Worked Problems: Antibody Mutations at the Surface of an RNA-Binding Protein

One threonine on a strand of the target is held from two sides, by an acidic side chain of the antibody's heavy chain and a basic one of its light chain. The target is an RNA-binding protein from Planctomycetaceae, and the binder is an antibody Fv. Every structure and binding effect reported here is computed; none has been measured.

Target sequence: MPPSILTLDQFLKQQGWVATGGHAKFVIQEGEVTVNGEIDTRRGRKMRIGDLVEWNGEAATVPEGSGALPTDPPAGDPTTNS
Starting antibody, heavy and light chains: VH: QVQLVQSGAEVKKPGSSVKVSCKASGGTIKNDNISWVRQAPGQGLEWMGWIKAKNGETNYAQKFQGRVIITADESSNTAYMELNSLKSEDTAVYYCAKTLRFVDNPLSDNSGYLIQIWGQGTMVTVSS VL: DIVLTQTPLSLPVSLGDQASISCRSSQSLVNSEGNTYVHWYLQKPGQSPKLLIYKVSNRASGVPDRFSGSGSGTDFTLKISRVEAEDLGVYFCSQGQEKDPITFGAGTKLELK

Folding the sequences together gives this model.
Amino acid sequence: MPPSILTLDQFLKQQGWVATGGHAKFVIQEGEVTVNGEIDTRRGRKMRIGDLVEWNGEAATVPEGSGALPTDPPAGDPTTNS
Amino acid sequence: QVQLVQSGAEVKKPGSSVKVSCKASGGTIKNDNISWVRQAPGQGLEWMGWIKAKNGETNYAQKFQGRVIITADESSNTAYMELNSLKSEDTAVYYCAKTLRFVDNPLSDNSGYLIQIWGQGTMVTVSS
Amino acid sequence: DIVLTQTPLSLPVSLGDQASISCRSSQSLVNSEGNTYVHWYLQKPGQSPKLLIYKVSNRASGVPDRFSGSGSGTDFTLKISRVEAEDLGVYFCSQGQEKDPITFGAGTKLELK
């Protein structure tokens, strides 16, 4: 089976901001979490390396090696990340 | 997304005080650090301090310690910066800004800061 | 306080040029966790600063991918692959390391030749 992509609820748990998936689901669905400056209510949002996540007065960026999708490459540069 | 709207321009005499307001919309400031940064005409940016609105904890740059008072009122979703004993050198645009506290490693207390979202600025002119 | 020295202070360009702006720190900005809190802002004429790049290399939402940031330790760079008219203004680097006051570079004015 292919490895799953890191989701927003999993990131909150990895970060240690919530102890359970149920707590993650609650805070996300209540609109308490932003990703890249926008409220995101989807617990299953697939994360990208470098995404800026905020909750409860703290922030973190999604790191390399977390199971997140790669950062989008710059447009018009075919050698970027190739 | 949070937006920060500041009070209007002020003209002050030396020795007086100014209090600038910074009202948030599109979200609450309760959990945010709100920084104040100034920019003298034609000059760079100078961080003055921040407040954590949740508990009123402040951190002031040494240069402004004793002259600046930063406060927040949760009920009005507004932060304030008061600068006392004004001098002509205090003529500047004053910005409030939402400031993020990073906790990038949950196994460590290391943190860092990012000024993310800026208010429109308030011009304060100090002249006799 | 941590001093950030930007070079150049003025960068005249033609539209379509590649541009590169340097920010040098008075001390190493790598913490024990490998995180560096160096950021870049653009201030267009008559506007407040706007975040472009955070933590060295992460583009803020809505920032075109012609902007890129890099660096470590004491040396940081902002690059614009092809300058457009909307990119003109003053660029500031900033640091927000824990336990230090937030500081800014003096700015680099990107302007037409």

Residues are numbered sequentially along each chain. The threonine is target Thr61, hydrogen-bonded by heavy-chain Asp104 and light-chain Lys55. Around it, the third heavy-chain loop (CDR-H3) covers target strand residues Leu52, Glu54, Glu58 and Ala59. Each problem changes the template, meaning the best design so far.

1. Q: The design puts asparagine in place of heavy-chain Lys98, tyrosine in place of Arg101 and tyrosine in place of Pro106, all in CDR-H3. Lys98 forms a salt bridge with target Glu54; Arg101 forms one with Glu58 and pairs backbone to backbone with Ala59; Pro106 rests against Gln15. How does it compare with the template? A: It is predicted to bind far worse, so the template stands. No reliable pose emerges, so new contacts cannot be read. Both lysine and arginine give up positive charges that face target acids, a likely cost, though the three mutations cannot be separated.

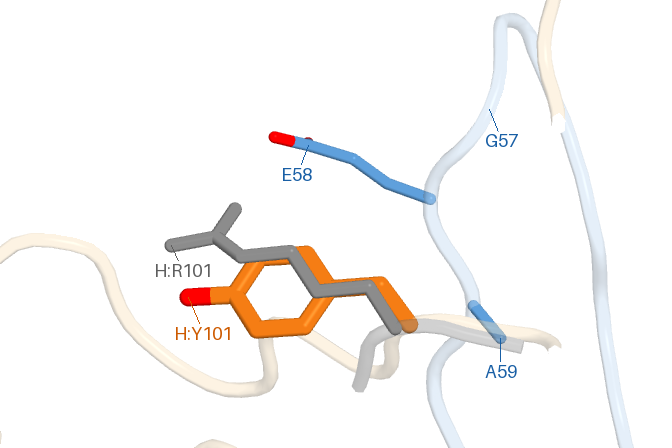
Tyrosine (orange) in place of heavy-chain Arg101 (gray), laid onto the earlier design's pose, with target Gly57, Glu58 and Ala59 in blue. Dashes in these pictures mark polar contacts in a single prediction; some don't hold up in repeat predictions, and the text doesn't count them.

2. Q: Valine replaces heavy-chain Gly26 in CDR-H1, which has no steady target contact, and glutamine replaces Arg101, with its salt bridge to Glu58 and backbone pairing with Ala59. What does the calculation say? A: The design is favored by the calculation, a plain gain, and becomes the template. Val26 still makes no steady contact; Gln101 keeps the backbone pairing but loses the salt bridge. The contacts do not explain the gain, and the two mutations are not told apart.

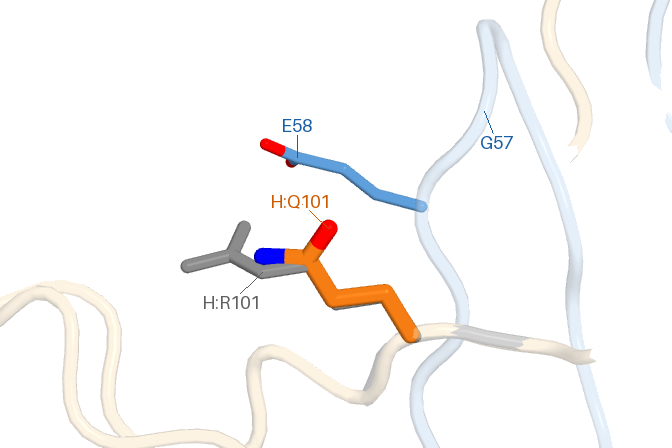
Glutamine in place of heavy-chain Arg101, near target Gly57 and Glu58.

3. Q: Four heavy-chain mutations arrive together: glutamine in place of Asn31, phenylalanine in place of Leu100, glutamate in place of Gln101 and tyrosine in place of Phe102. Asn31 lies against target Asn56; Leu100 packs on Leu52, Glu54 and Ala59; Gln101 pairs with Ala59 through its backbone; Phe102 covers Leu52 and Ala59. Better or worse? A: Far worse in silico; the template is kept. The pose is not trustworthy, so no contacts can be compared. The larger side chain at 100 may crowd the strand, but nothing here isolates it.

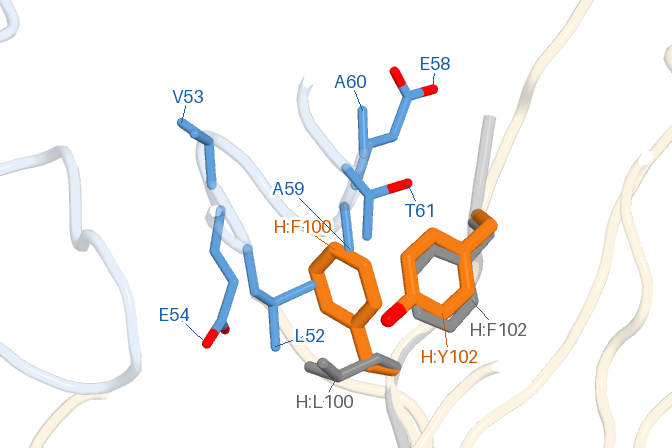
Phenylalanine in place of heavy-chain Leu100 and tyrosine in place of Phe102, laid onto the earlier design's pose, with target Leu52, Val53, Glu54, Glu58, Ala59, Ala60 and Thr61.

4. Q: Leucine takes the place of heavy-chain Phe102, which packs on target Leu52 and Ala59. What follows from this single mutation? A: The design outperforms the template in silico by a plain margin and replaces it. Leu102 packs on Ala59 only. Elsewhere, Asn31 now also reaches Gly57, light-chain Lys55 packs on Thr61, and light-chain Asp65 pairs with Ala75 through the backbone, while Gln101 loses its pairing with Ala59 and Val103 its packing on Glu58. A smaller greasy side chain probably suits the small Ala59.

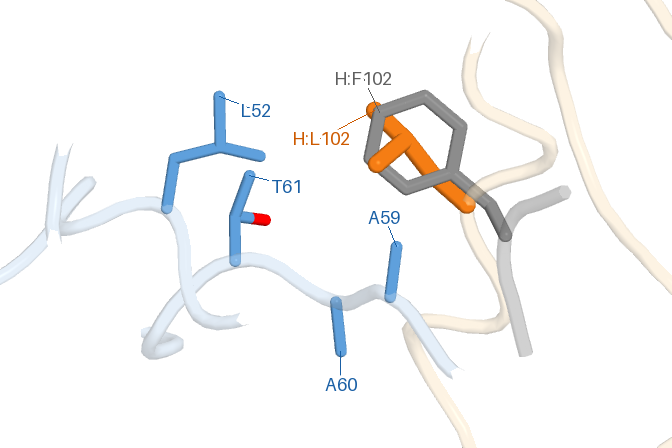
Leucine in place of heavy-chain Phe102, beside target Leu52, Ala59, Ala60 and Thr61.

5. Q: Methionine replaces heavy-chain Leu114, which grazes target Leu52, and phenylalanine replaces Gln116, which lightly touches Gly37, Leu52 and Glu54. Where does the design rank? A: It is strongly disfavored by the calculation, and the template remains. Met114 still only grazes Leu52, whereas Phe116 packs on Gly37 and Leu52. Gln101 regains its pairing with Ala59 and Val103 its packing on Glu58; Asn31 leaves Gly57. With more packing yet a far worse rank, the contacts leave the result unexplained.

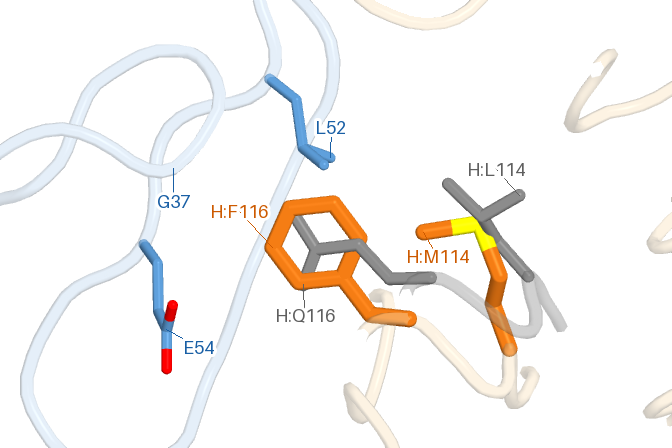
Phenylalanine in place of heavy-chain Gln116 and methionine in place of Leu114, near target Gly37, Leu52 and Glu54.

6. Q: Tryptophan replaces light-chain Tyr54, a framework residue whose side chain hydrogen-bonds to the backbone of target Gly50 while packing on Leu52 and Thr61. What is the effect? A: The design is predicted to bind far worse, and the template holds. It yields no dependable pose. The bulkier tryptophan probably does not fit where tyrosine does; this mutation stands alone, so the drop belongs to it.

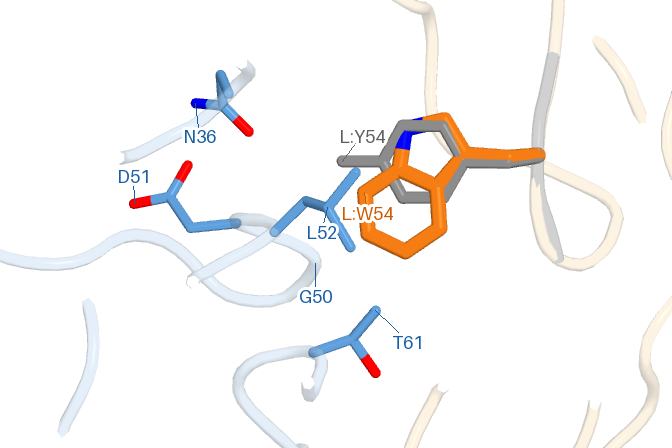
Tryptophan in place of light-chain Tyr54, laid onto the earlier design's pose, with target Asn36, Gly50, Asp51, Leu52 and Thr61.

7. Q: Isoleucine takes the place of heavy-chain Gln101, which now has only slight contact with target Ala59. Does the prediction move? A: Hardly: the design ranks level with the template, which is retained. Ile101 pairs with Ala59 through its backbone and Val103 packs on Glu58 again, but Asn31 loses Gly57. As the contact at 101 is a backbone one, the side chain may matter little between these two.

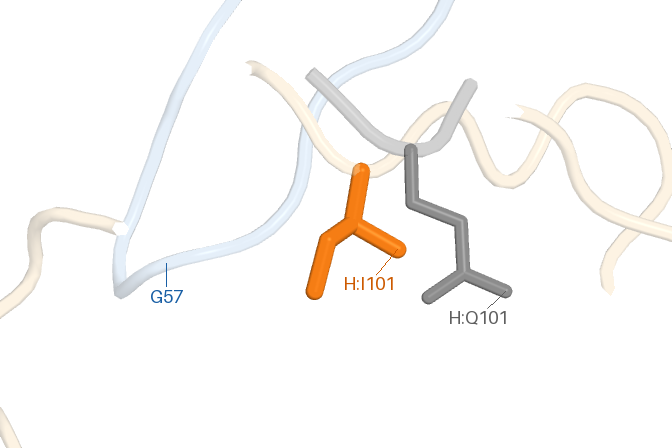
Isoleucine in place of heavy-chain Gln101, near target Gly57.

8. Q: Methionine replaces heavy-chain Lys98, leucine replaces heavy-chain Pro106 and proline replaces light-chain Asn58. Lys98 holds its salt bridge with target Glu54, Pro106 packs on Gln15, and Asn58 brushes Ile49, Gly50 and Thr71. What is the verdict? A: The design underperforms badly in silico, leaving the template in place. The pose is too uncertain to read. Methionine cannot provide the charge that pairs with Glu54, a plausible part of the loss, but the mutations came as a set.

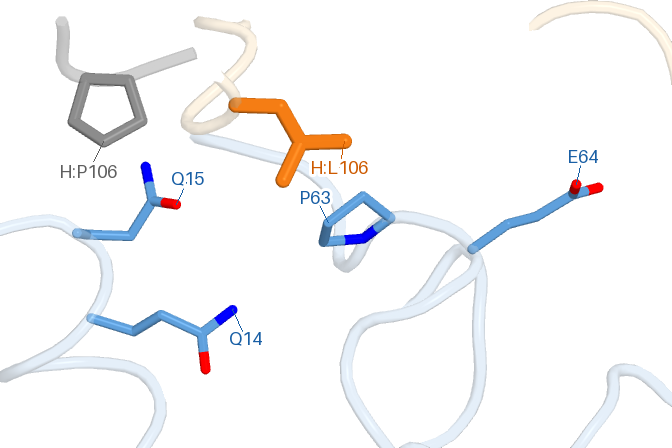
Leucine in place of heavy-chain Pro106, laid onto the earlier design's pose, with target Gln14, Gln15, Pro63 and Glu64.

9. Q: Aspartate replaces heavy-chain Gln101, still only lightly touching target Ala59, and phenylalanine replaces Asp104, whose side chain hydrogen-bonds to both the side chain and the backbone of Thr61. How does the design fare? A: Far worse by prediction; the template is unchanged. The pose shifts: Phe104 packs on Pro63, Asp101 touches Ala59 no more firmly, and Val103 loses its backbone hydrogen bond to Gln15. Phenylalanine cannot replace the polar contacts with Thr61, which probably hurts, though Asp101 may contribute.

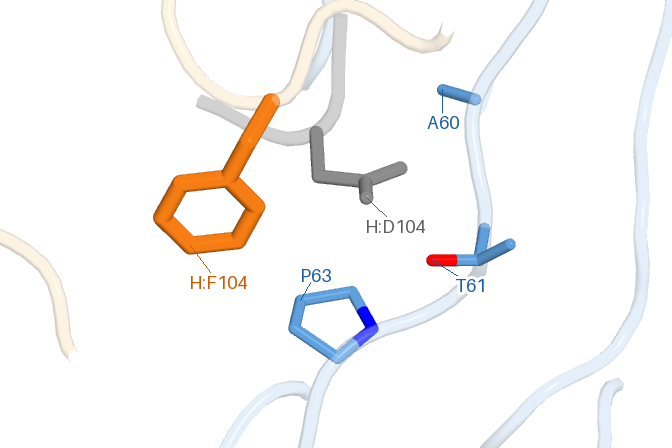
Phenylalanine in place of heavy-chain Asp104, near target Ala60, Thr61 and Pro63.

10. Q: Leucine replaces heavy-chain Asp104, with its hydrogen bonds to Thr61; lysine replaces light-chain Asn58, which skims Ile49, Gly50 and Thr71; histidine replaces light-chain Arg59, which skims Asp72, Pro73 and Pro74. What does the calculation make of it? A: It disfavors the design heavily, and the template survives. No pose is reliable enough to give contacts. Leucine, like phenylalanine, has no polar group for Thr61, a likely factor that the two light-chain mutations obscure.

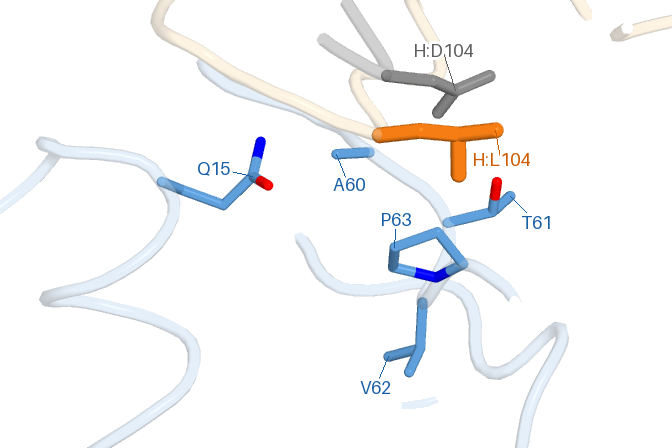
Leucine in place of heavy-chain Asp104, laid onto the earlier design's pose, with target Gln15, Ala60, Thr61, Val62 and Pro63.

11. Q: Four CDR-H3 mutations come together: threonine in place of Val103, glycine in place of Asn105, alanine in place of Ser108 and tyrosine in place of Gln116. Val103 makes backbone hydrogen bonds to target Gln15 and Ala59; Asn105 and Ser108 have no steady contact; Gln116 touches Gly37, Leu52 and Glu54 lightly. What is predicted? A: Plainly better binding, making this design the new template. Thr103 keeps both backbone bonds. Tyr116 hydrogen-bonds to the backbone of Gly37 and packs on Leu52, while Pro106 loses Gln15 and light-chain Asp65 loses Ala75. Tyrosine offers both an aromatic ring and a polar hydroxyl, which may help, but the credit is shared by the set.

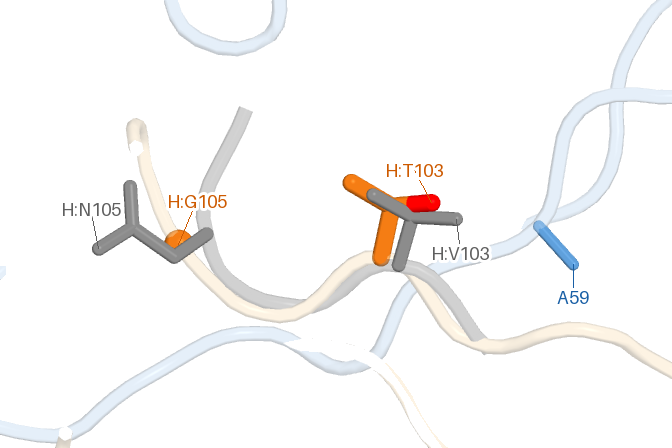
Threonine in place of heavy-chain Val103 and glycine in place of Asn105, near target Ala59.

12. Q: Glutamine replaces heavy-chain Asn31 in CDR-H1, which packs on target Asn56 and Gly57. Does the longer side chain change the ranking? A: No real difference is predicted, and the template carries on. Gln31 packs on the same two residues. Both side chains end in an amide, so similar behavior is reasonable.

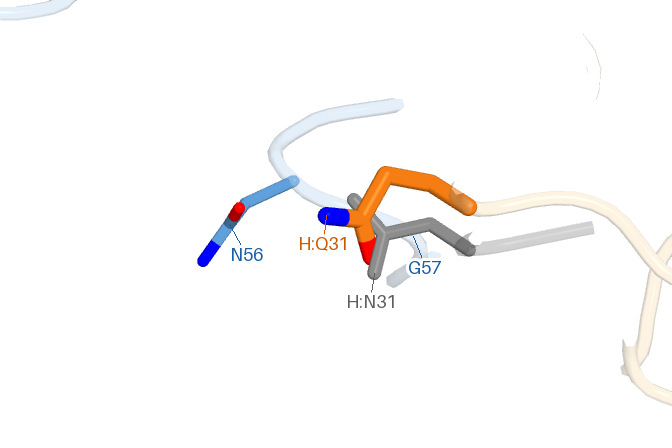
Glutamine in place of heavy-chain Asn31, beside target Asn56 and Gly57.

13. Q: Glutamine replaces heavy-chain Thr103, leucine replaces Asn110 and isoleucine replaces Tyr113. Thr103 bonds to target Gln15 and Ala59 through its backbone; the other two have no steady contact. How does the design compare? A: It outperforms the template in silico by a plain margin and takes over. Gln103 keeps the backbone bonds, adds side-chain hydrogen bonds to Trp17 and Glu58, and packs on Glu58. Leu110 and Ile113 stay clear of steady contact; heavy-chain Lys54 now bonds to the backbone of Asn56, and light-chain Asp65 again pairs with Ala75. The longer, polar glutamine is a likely contributor, not a proven one.

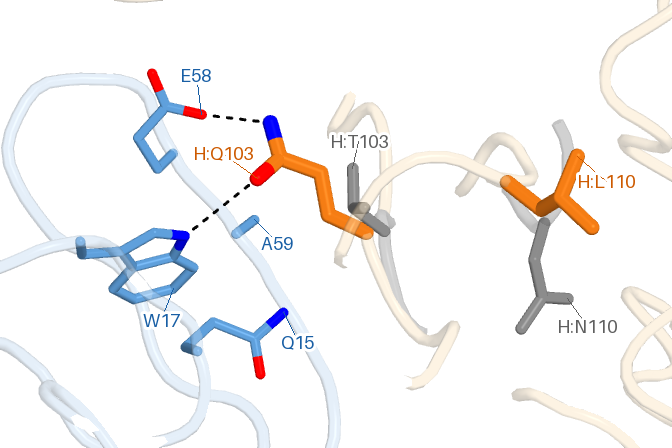
Glutamine in place of heavy-chain Thr103 and leucine in place of Asn110, with target Gln15, Trp17, Glu58 and Ala59.

14. Q: Glycine replaces heavy-chain Lys54, methionine replaces heavy-chain Gly105, phenylalanine replaces heavy-chain Tyr116 and valine replaces light-chain Tyr54. Lys54 bonds to the backbone of target Asn56; Gly105 has no steady contact; Tyr116 bonds to the backbone of Gly37 and packs on Leu52; light-chain Tyr54 bonds to the backbone of Gly50 and packs on Thr61. What happens? A: The design is predicted to bind far worse, and the template stays. Gly54 makes no steady contact, Met105 grazes Gln15, Phe116 packs on Gly37 and Leu52, and Val54 merely brushes Thr61. Three side-chain hydrogen bonds vanish, which probably matters, though their shares are unknown.

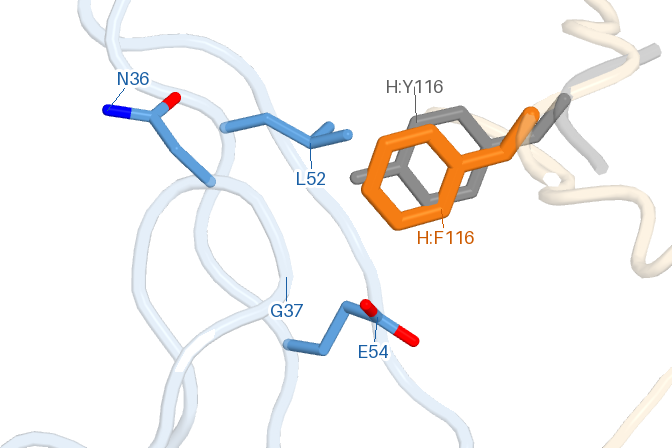
Phenylalanine in place of heavy-chain Tyr116, near target Asn36, Gly37, Leu52 and Glu54.

15. Q: Tryptophan replaces heavy-chain Leu100, which packs on target Leu52, Glu54 and Ala59. What does this one mutation do? A: It is disfavored by a wide margin, so the template persists. Trp100 packs on the same three residues and Tyr116 reaches Gly37, but Lys98 loses its salt bridge with Glu54 and Lys54 its bond to Asn56. The bulk of tryptophan may disturb its neighbors.

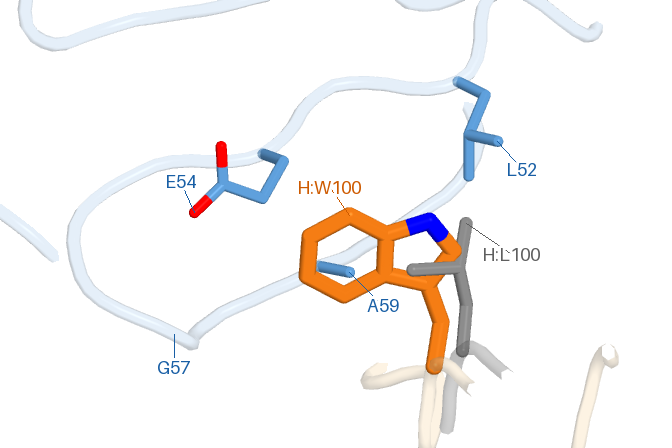
Tryptophan in place of heavy-chain Leu100, with target Leu52, Glu54, Gly57 and Ala59.

16. Q: Arginine replaces heavy-chain Ala53, asparagine replaces heavy-chain Asp104, aspartate replaces heavy-chain Tyr116 and arginine replaces light-chain Lys99. Ala53 and Lys99 have no steady contact; Asp104 bonds to Thr61, and Tyr116 to the backbone of Gly37 while packing on Leu52. Which way does the ranking go? A: Steeply down, with the template untouched. Asn104 has no steady contact, Gln103 loses its backbone bond to Gln15, and the two arginines remain without steady contact. Asp116 sits near Glu54, where like charges should repel, a probable part of the loss.

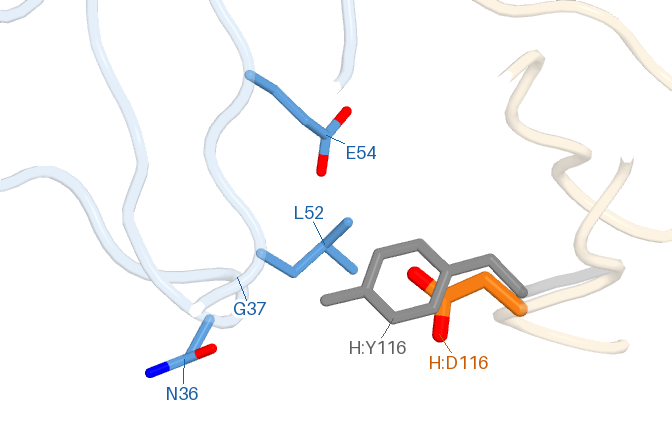
Aspartate in place of heavy-chain Tyr116, near target Asn36, Gly37, Leu52 and Glu54.

17. Q: Methionine replaces heavy-chain Leu102, asparagine replaces heavy-chain Tyr116 and leucine replaces light-chain Lys55. Leu102 packs on target Ala59; Tyr116 bonds to the backbone of Gly37 and packs on Leu52; Lys55 hydrogen-bonds to and packs on Thr61. What is the outcome? A: The design is predicted to bind far worse and is set aside. No pose can be trusted. Asparagine lacks the aromatic ring and leucine the polar group of the residues they replace, so either could contribute.

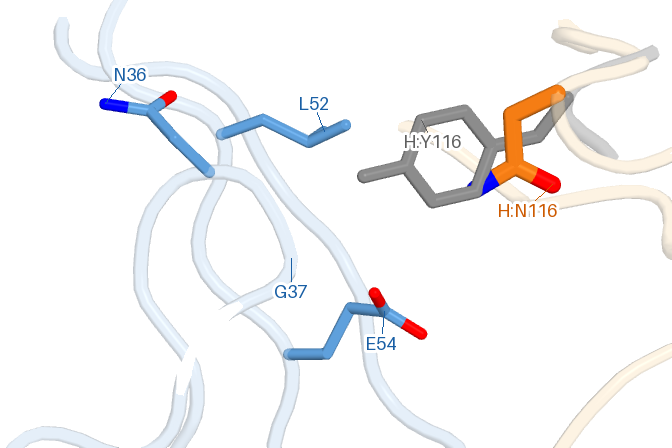
Asparagine in place of heavy-chain Tyr116, laid onto the earlier design's pose, with target Asn36, Gly37, Leu52 and Glu54.

The template from problem 13 is therefore the overall best, predicted to bind far better than the starting antibody, with a confident modelled interface.

Final antibody, heavy and light chains: VH: QVQLVQSGAEVKKPGSSVKVSCKASVGTIKNDNISWVRQAPGQGLEWMGWIKAKNGETNYAQKFQGRVIITADESSNTAYMELNSLKSEDTAVYYCAKTLQLQDGPLADLSGILIYIWGQGTMVTVSS VL: DIVLTQTPLSLPVSLGDQASISCRSSQSLVNSEGNTYVHWYLQKPGQSPKLLIYKVSNRASGVPDRFSGSGSGTDFTLKISRVEAEDLGVYFCSQGQEKDPITFGAGTKLELK

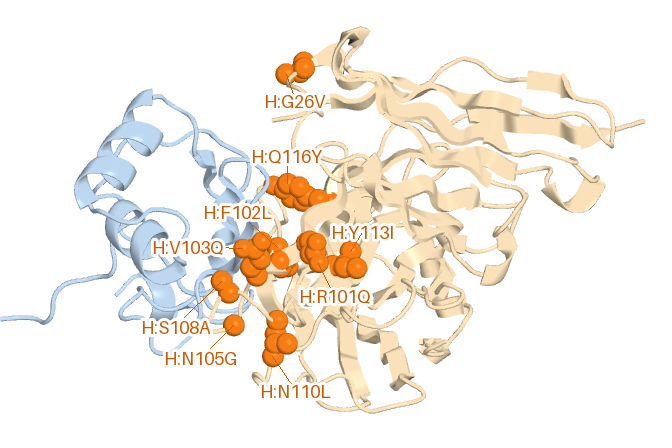
The whole final complex, with the target pale blue, the binder pale orange and the side chains that differ from the start shown as orange spheres.

What this target wants from a binder, as far as the predictions go, is a snug CDR-H3 with polar side chains at its edges. At heavy-chain 100 and 102 they favor leucine against Leu52 and Ala59: tryptophan at 100 is clearly disfavored, and leucine at 102 beats phenylalanine. At 103 they favor glutamine, which reaches Trp17 and Glu58, and at 116 tyrosine, which serves Gly37 and Leu52; both gains came in sets. Phenylalanine, aspartate and asparagine at 116 all appeared in losing sets.

The predictions also favor keeping heavy-chain Asp104 for Thr61, Lys98 for Glu54 and light-chain Lys55 for Thr61, although every replacement there was tested alongside others. Light-chain Tyr54 has firmer support, since tryptophan alone is costly. Heavy-chain 31 accepts asparagine or glutamine, and 101 accepts glutamine or isoleucine, so a salt bridge to Glu58 from 101 seems unnecessary. Best avoided are oversized side chains against the strand, greasy ones facing Thr61, and added negative charge near Glu54.